Side-chain swaps in a nanobody designed against a Microbacterium DUF3562 protein

The target was a DUF3562 domain-containing protein from Microbacterium, and its site comprised helical surfaces and an adjoining loop. All structures were computed, and each effect rested on a model's assessment of the interface rather than on measurement.

Target sequence: MSEDKVADEAKAIVEITERLRERFPDASPQSVADAVEAARASFSESKVRDFIPVLIERDAKQRLKAARSQ

Starting nanobody sequence: EVQLVESGGGLVQPGGSLRLSCAASGFTFSSYDMSWVRQAPGKGLEWIGRISPGGSTNYNPSLKSLVTISRDNSKNTLYLQMNSLRAEDTATYYCAKIERHEISRRRTLYTAAYWGQGTTVTVSS

A model of the two together, with the target as the first chain:
């Protein structure tokens, strides 16, 4: 994966994290960051990188919803 | 308010075909890229493909031979045609309104804040 694609994904991750903090105001900032990083790590082997932020945001949201239910 | 409602899921035999629809409202559908994503039971999300406002498509290489994405901008509807279905295609299928981020002239990234509730496809032998 090129260095440009890694940097671009990192910028998208910041935007995703900010949106999820707004949606889950009762979740600590660290728990939002943890969910996003867990989601990001789960796609580390994917070859199709341009759409990985789409999957990260959805997966992290699912993780935060599951944590809220517990 | 943005709403996306998938339909057309159901039980289908191996080798069969199915067309899913996604009805969009609350935004100017004809101006946005749209995407299909699926999630098999107990598995992670898998991106299927994207379609531009003008109909240009880009597919997950592993699914390219099985799927065709289309849209009808006059009906605010996104479609997913699936052929030669196999048991491993059993999943919940979601449509998503995607946001384009022009990083550079050569580089676009996508995010998605708006998703439908999904429609379930079961391929059963």
């Amino acid at each position: 994966m090129s260095e440009d694609k890694v940097a671009d994904e990192a910028k998208a991750i910041v935007e995703i994290t900010e949106r999820l903090r707004e949606r889950f105001p009762d979740a600590s900032p660290q728990s939002v960051a943890d969910a996003v990083e867990a989601a990001r790590a789960s796609f580390s082997e994917s070859k199709v990188r341009d759409f990985i932020p789409v999957l990260i945001e959805r997966d992290a949201k699912q993780r935060l919803k599951a944590a809220r239910s517990q | 308010e943005v709403q996306l409602v998938e339909s057309g899921g159901g039980l289908v035999q191996p080798g069969g075909s199915l067309r899913l629809s996604c009805a969009a409202s609350g935004f100017t559908f004809s101006s946005y890229d749209m995407s299909w994503v699926r999630q098999a039971p107990g598995k992670g999300l898998e991106w299927i493909g994207r379609i531009s406002p003008g109909g240009s498509t880009n597919y997950n290489p592993s699914l390219k031979s099985l799927v065709t994405i289309s849209r009808d901008n006059s009906k605010n509807t996104l479609y997913l045609q699936m052929n030669s279905l196999r048991a491993e295609d059993t999943a919940t299928y979601y449509c998503a309104k995607i946001e384009r981020h022009e990083i550079s002239r050569r580089r676009t990234l996508y995010t998605a804040a708006y998703w439908g509730q999904g429609t379930t496809v079961t391929v059963s032998s």

Residues were numbered sequentially along each chain, without an antibody scheme. The target offered a hydrophobic patch of Val48, Phe51, Pro53, Val54 and Leu55, bordered by charged residues including Asp8, Arg19, Asp50 and Arg58. The binder met it with its framework and its CDR2 and CDR3 loops. Each round altered the reference, the best binder so far, beginning with the starting design.

Round 1 made p.Arg50Phe/p.Ile103Leu/p.Thr111Val. Arg50 had rested against target Phe51 and Ile103 against target Asp8, while Thr111 had hydrogen-bonded to target Arg19. With these swaps, the binder was expected to bind less tightly. It could not be placed reliably on the target, so no contacts were available to explain the loss.

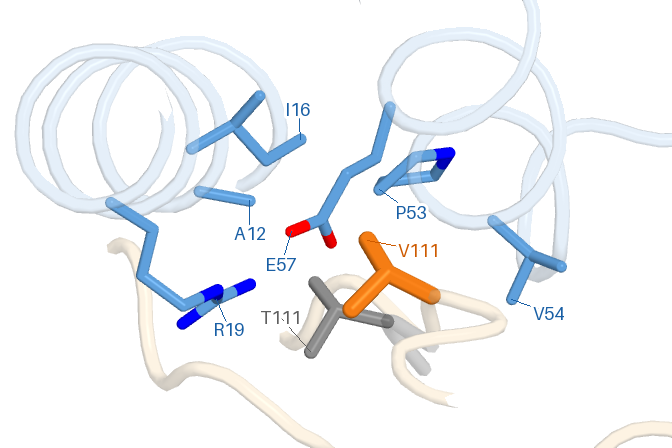
The p.Thr111Val swap overlaid on the earlier pose, with the old side chain gray, the new one orange and target residues, including Arg19 and Pro53, blue. Throughout, dashed lines are the polar contacts of just the one model drawn; only those that persist from model to model count as bonds in the text.

Round 2 made p.Glu102Ile/p.Ala112Ser in CDR3. Glu102 had lacked a stable partner, and Ala112 had lain against target Val54. This variant was predicted to bind far better and became the reference. Ile102 grazed target Asp8, Ser112 grazed target Arg19 and Val54, and binder Ser35 and Ile98 replaced Arg50 against target Phe51. Removing a negative charge near Asp8 may have helped, although neither swap was isolated.

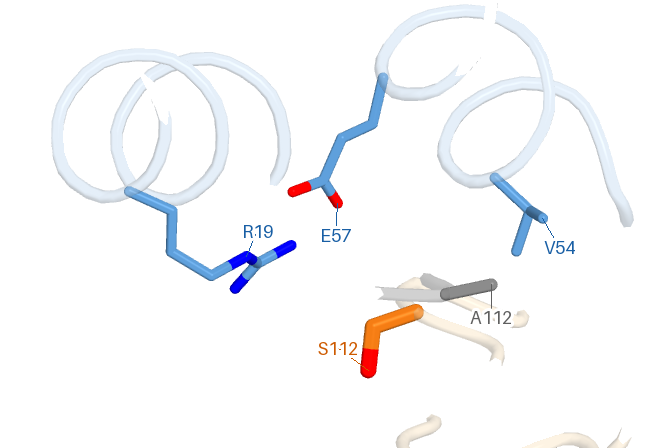
The p.Ala112Ser swap beside target Arg19, Val54 and Glu57.

Round 3 introduced p.Thr108Asp/p.Leu109Gly in CDR3. Thr108 had brushed target Asp50, and Leu109 had nestled among target Asp8, Glu9, Asp50 and Pro53. So altered, the binder was predicted to bind far less readily. No dependable pose emerged. Glycine presumably forfeited the leucine's packing, while aspartate added negative charge to acidic surroundings.

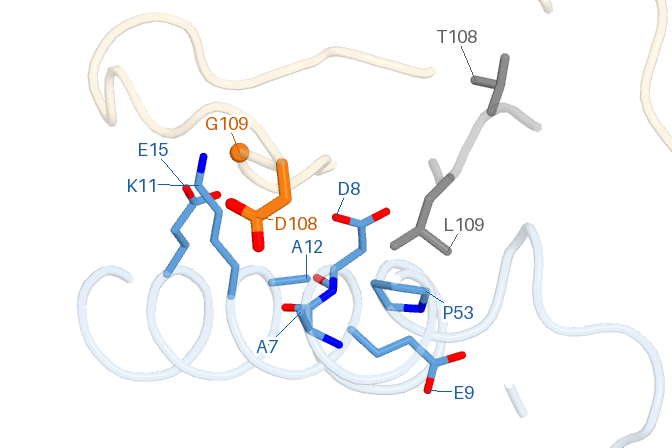
The p.Thr108Asp/p.Leu109Gly swaps overlaid on the earlier pose, with target Asp8, Glu9 and Pro53.

Round 4 tested p.Arg107Glu/p.Thr108Asp. Arg107 had formed a salt bridge with target Asp50 and lain against the like-charged target Lys5, while Thr108 had brushed Asp50. The pair appeared to leave predicted affinity lower. Glu107 formed a salt bridge with Lys5, but both new carboxylates sat near Asp50, and binder Ala113 lost its packing against target Val54. Repulsion may have outweighed the new bridge.

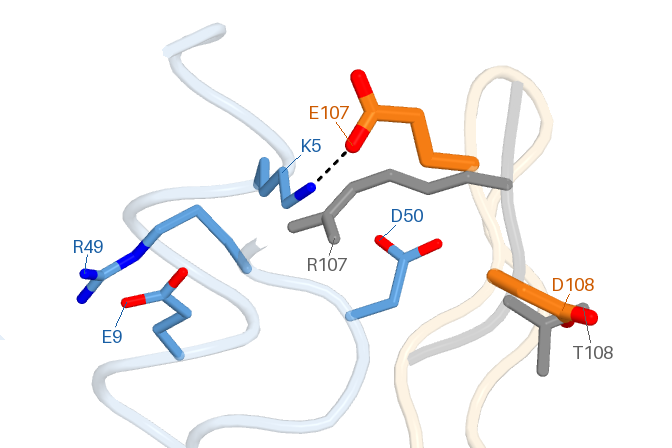
The p.Arg107Glu/p.Thr108Asp swaps with target Lys5, Glu9, Arg49 and Asp50.

Round 5 made p.Thr108His/p.Ala113Met, where Thr108 had skimmed target Asp50 and Ala113 had sat against target Val54. With these swaps, the binder was expected to bind far less tightly. Its placement was uncertain, but methionine may have been too large for the space beside Val54.

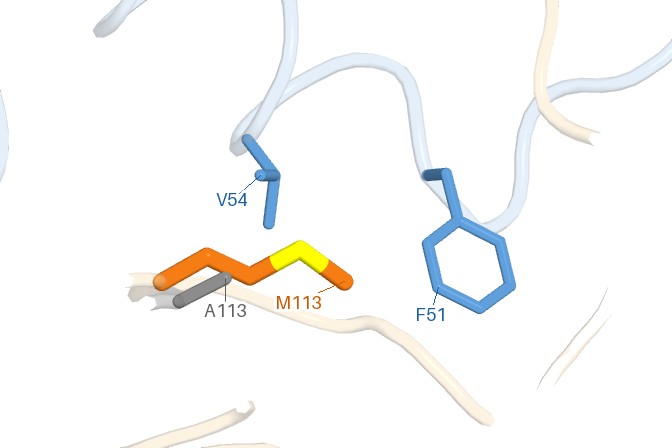
The p.Ala113Met swap with target Phe51 and Val54.

Round 6 introduced p.Ile102Arg/p.Ser112Ala. Ile102 had lightly touched target Asp8, as Ser112 had target Arg19 and Val54. This variant was predicted to bind far worse. Arg102 found no lasting partner, Ala112 settled against Val54, and binder Thr111 lost its backbone hydrogen bond to Arg19. Merely avoiding an acid at position 102 thus seemed insufficient to reproduce the earlier gain.

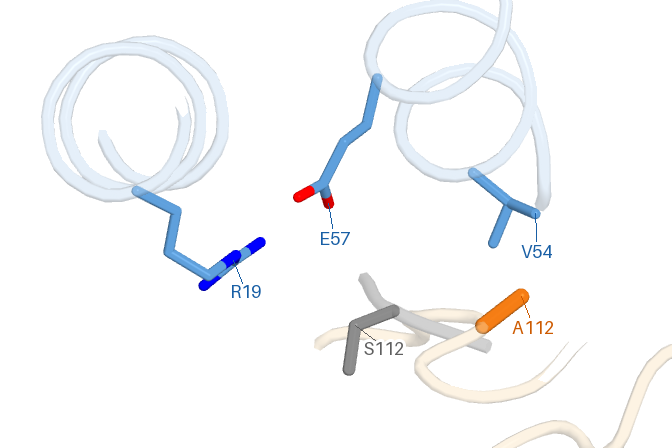
The p.Ser112Ala swap with target Arg19, Val54 and Glu57.

Round 7 tested p.Thr57Leu/p.His101Tyr/p.Ser104Thr. Thr57 in CDR2 and His101 in CDR3 had made no persistent contact, and Ser104 had grazed target Asp8. Carrying these swaps, the binder was predicted to bind more readily and became the reference. Thr104 still only grazed Asp8 and the other two remained unengaged, so the contacts did not explain the gain.

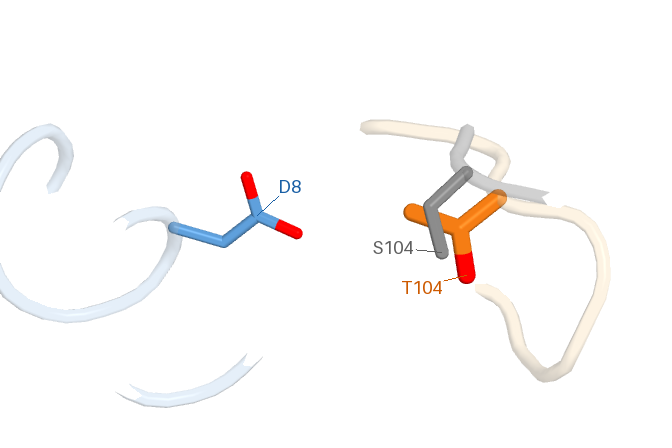
The p.Ser104Thr swap beside target Asp8.

Round 8 made p.Ile98Leu/p.Ser112Ala in CDR3. Ile98 had pressed against target Phe51, and Ser112 had brushed target Arg19 and Val54. These swaps seemed to lower computed affinity. Both new residues kept those contacts, but binder Arg50 replaced Ser35 and Val37 against Phe51, and binder Tyr110 lost its packing against target Asp50. Small changes of shape may have disturbed the neighbouring fit.

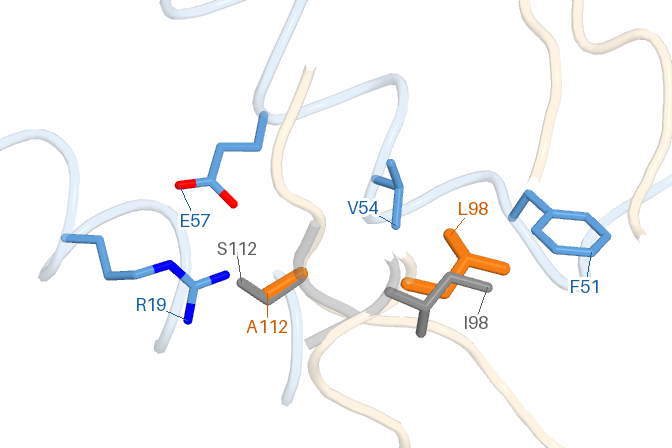
The p.Ile98Leu/p.Ser112Ala swaps with target Arg19, Phe51, Val54 and Glu57.

Round 9 introduced p.Leu109Gln/p.Ala113Pro. Leu109 had lain among target Asp8, Glu9, Asp50 and Pro53, and Ala113 against target Val54. With this pair, the binder was expected to bind far less tightly. No reliable complex was obtained. Polar glutamine may have packed poorly, or proline may have distorted the CDR3 backbone.

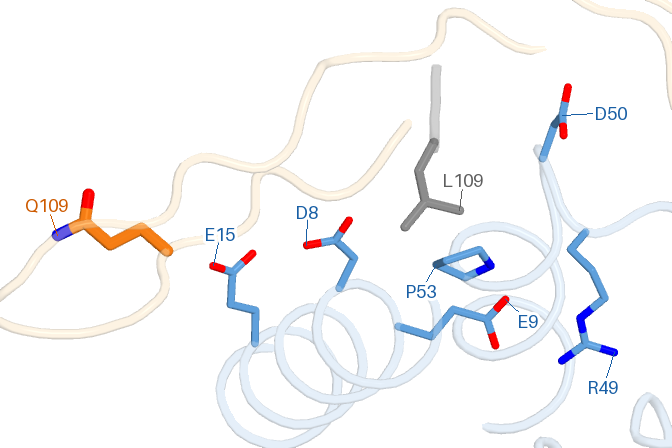
The p.Leu109Gln swap overlaid on the earlier pose, with target Asp8, Glu9, Asp50 and Pro53.

Round 10 tested p.Ser35Asp/p.Leu109His. Ser35 in CDR1 had contacted target Phe51, and Leu109 had occupied its niche by target Pro53. This variant was predicted to bind far worse, and its pose was unresolved. A charge beside the nonpolar Phe51 ring and a rigid, polar replacement for leucine were both plausible causes.

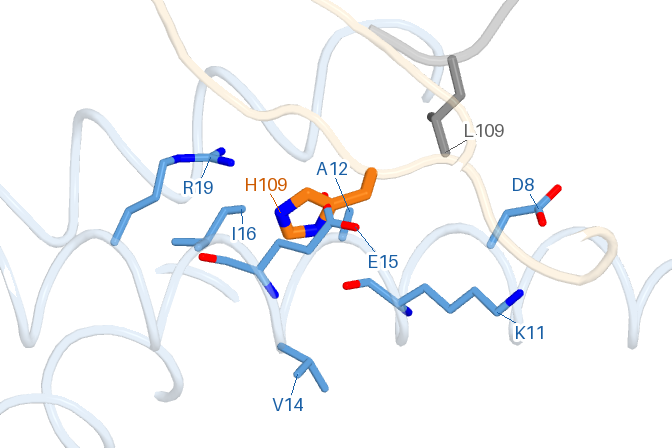
The p.Leu109His swap overlaid on the earlier pose, with target Asp8, Ala12, Glu15 and Arg19.

Round 11 made p.Arg106Leu/p.Ala113Trp in CDR3. Arg106 had lacked a regular partner, whereas Ala113 had rested on target Val54. Thus modified, the binder was predicted to bind far less readily. It could not be positioned with confidence, though crowding at position 113 would fit the earlier methionine result.

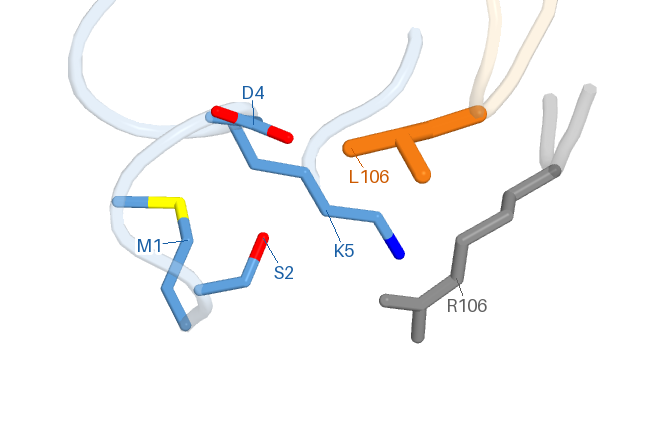
The p.Arg106Leu swap with target Met1, Ser2, Asp4 and Lys5.

Round 12 introduced p.Ser35Leu/p.Ile103Arg. Ser35 had touched target Phe51, and Ile103 by then had no stable contact. The pair appeared to leave predicted affinity higher, and this design became the reference. Leu35 lay against Phe51, joined by binder Arg50 as Val37 and Ile98 lost that contact, while Arg103 stayed unengaged. Leucine probably suited the aromatic ring better, although a contribution from Arg103 could not be excluded.

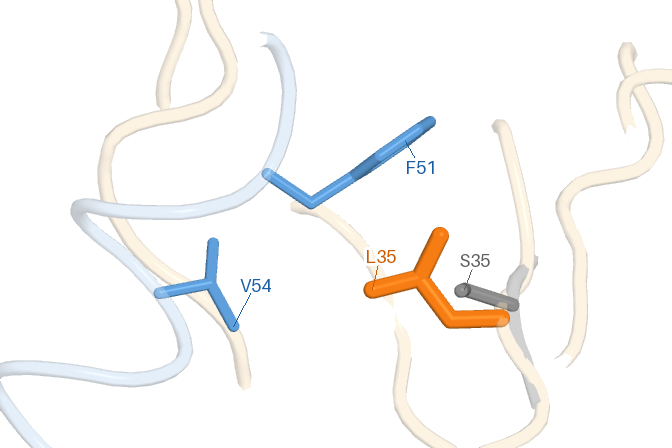
The p.Ser35Leu swap with target Phe51 and Val54.

Round 13 tested p.Tyr110Val/p.Thr111Leu in CDR3. Tyr110 had lain against target Asp50 and Phe51, its backbone hydrogen-bonded to that of Asp50. Thr111 had contacted target Ala12 and Pro53 and made a backbone hydrogen bond with target Arg19. With these swaps, the binder was expected to bind about as tightly, and the reference was retained. Val110 kept the backbone bond and met target Phe51 and Val54, Leu111 made only glancing contacts, and binder Arg107 gained a salt bridge with target Asp4. A bond between backbones needs no particular side chain, which may partly explain the tolerance.

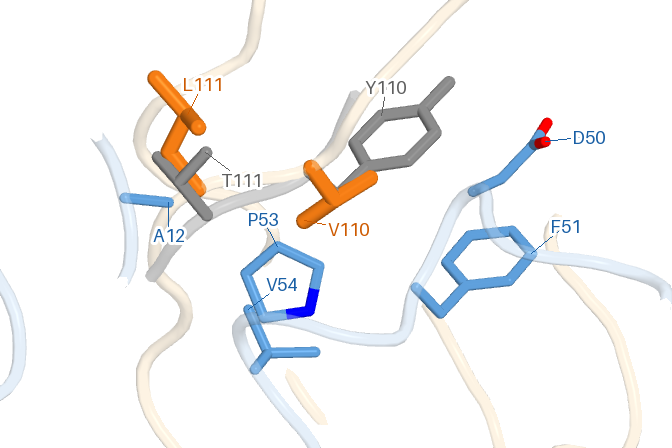
The p.Tyr110Val/p.Thr111Leu swaps with target Ala12, Asp50, Phe51, Pro53 and Val54.

Round 14 made p.Arg100Ser/p.Arg106Asn/p.Leu109Asn. Arg100 had sat near the like-charged target Arg19, Arg106 had been unengaged, and Leu109 had filled its niche by target Pro53. This variant was predicted to bind far worse. Ser100 and Asn106 had no steady partners, Asn109 only skimmed target Asp8 and Asp50, and binder Tyr110 and Thr111 each lost some packing. Losing leucine probably outweighed any relief of repulsion.

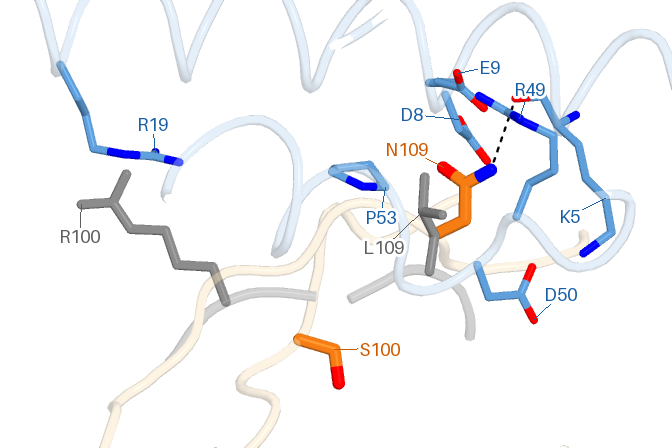
The p.Arg100Ser/p.Leu109Asn swaps with target Asp8, Glu9, Arg19, Asp50 and Pro53.

Round 15 introduced p.Leu35Ser/p.Ile102Glu/p.Ser112Ala, restoring three starting residues. Leu35 had rested against target Phe51 and Ile102, by now, against target Asp8, while Ser112 had grazed target Arg19, Val54 and Glu57. So changed, the binder was predicted to bind far less readily. Ser35 and Glu102 disengaged, and Ala112 only brushed Val54. The lost packing apparently mattered more than new contacts from binder Tyr101 to target Lys11 and Glu15.

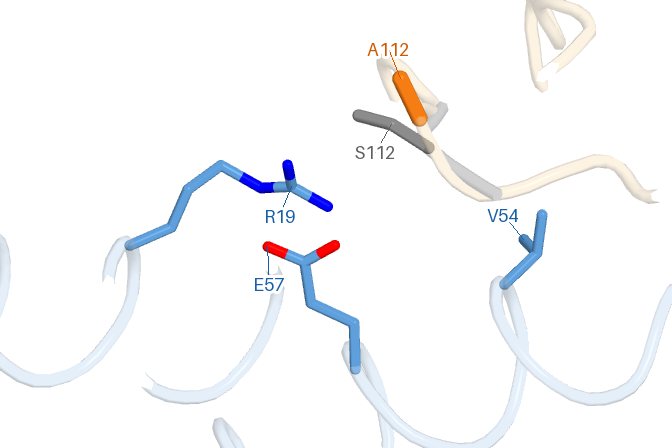
The p.Ser112Ala swap beside target Arg19, Val54 and Glu57.

Round 16 tested p.Leu109Ile/p.Tyr110Arg/p.Ala113Trp. Leu109 had occupied its usual niche, Tyr110 had engaged target Asp50 and Phe51, and Ala113 had met target Val54. Together the swaps seemed to leave computed affinity far lower. No trustworthy pose was found. Tryptophan may again have crowded the interface, so the result said little about isoleucine or arginine individually.

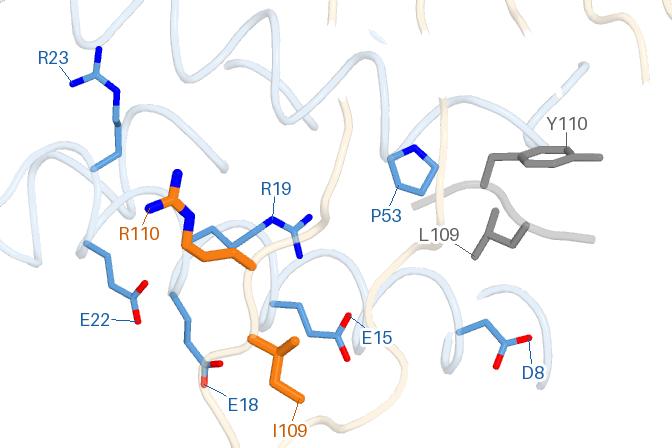
The p.Leu109Ile/p.Tyr110Arg swaps overlaid on the earlier pose, with target Asp8, Glu15, Arg19 and Pro53.

Round 17 made p.Leu35Ser/p.Ile98Leu/p.Arg106Ser. Leu35 had lain against target Phe51, Ile98 had grazed target Val54, and Arg106 had lacked a stable contact. With these swaps, the binder was expected to bind less tightly. Leu98 reached Phe51, but neither serine engaged the target, and binder Tyr110 and Thr111 lost packing against target Asp50 and Pro53, respectively. Leucine at position 98 apparently could not stand in for leucine at 35.

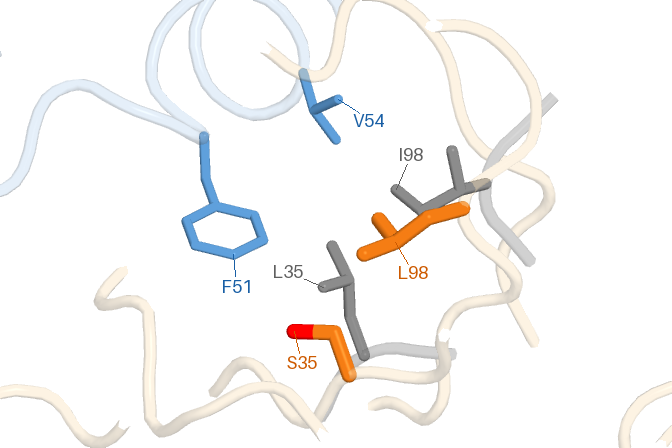
The p.Leu35Ser/p.Ile98Leu swaps with target Phe51 and Val54.

The best design overall was that of round 12, which was predicted, with a confidently modelled interface, to bind far better than the start. It carried p.Ser35Leu/p.Thr57Leu/p.His101Tyr/p.Glu102Ile/p.Ile103Arg/p.Ser104Thr/p.Ala112Ser.

Final sequence: EVQLVESGGGLVQPGGSLRLSCAASGFTFSSYDMLWVRQAPGKGLEWIGRISPGGSLNYNPSLKSLVTISRDNSKNTLYLQMNSLRAEDTATYYCAKIERYIRTRRRTLYTSAYWGQGTTVTVSS

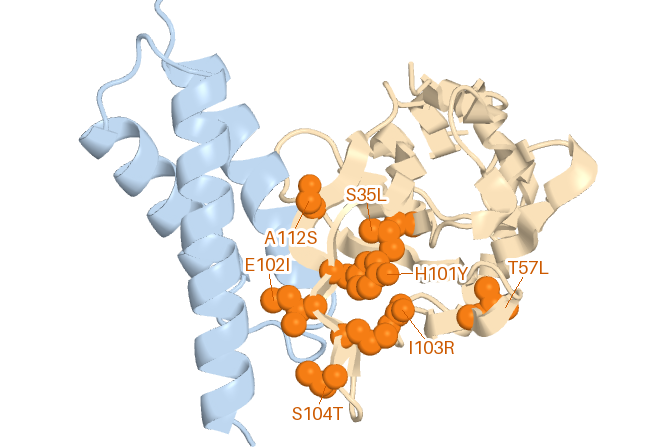
The whole final complex, with the target pale blue, the binder pale orange and side chains differing from the start as orange spheres.

The predictions favored a binder that covered the target's hydrophobic patch closely. Binder Leu35, Trp47, Arg50 and Tyr110 surrounded target Phe51, and designs with leucine at 35 fared better than those with serine or aspartate. The framework, never varied, also placed Val37, Leu45 and Trp115 along the target helix from Val54 to Asp59, while binder Gln39 hydrogen-bonded to target Gln62.

In CDR3, the predictions favored leucine at 109 among target Asp8, Glu9, Asp50 and Pro53, a small alanine at 113 against target Val54, and nonpolar Ile102 together with small, polar Ser112. Positions 110 and 111 tolerated valine and leucine, with the backbone bond to target Asp50 preserved. The predictions disfavored glycine or polar residues at 109, bulk or proline at 113, and acidic side chains at 35, 102, 107 and 108. Because every round combined swaps, each preference for a single position remained an inference.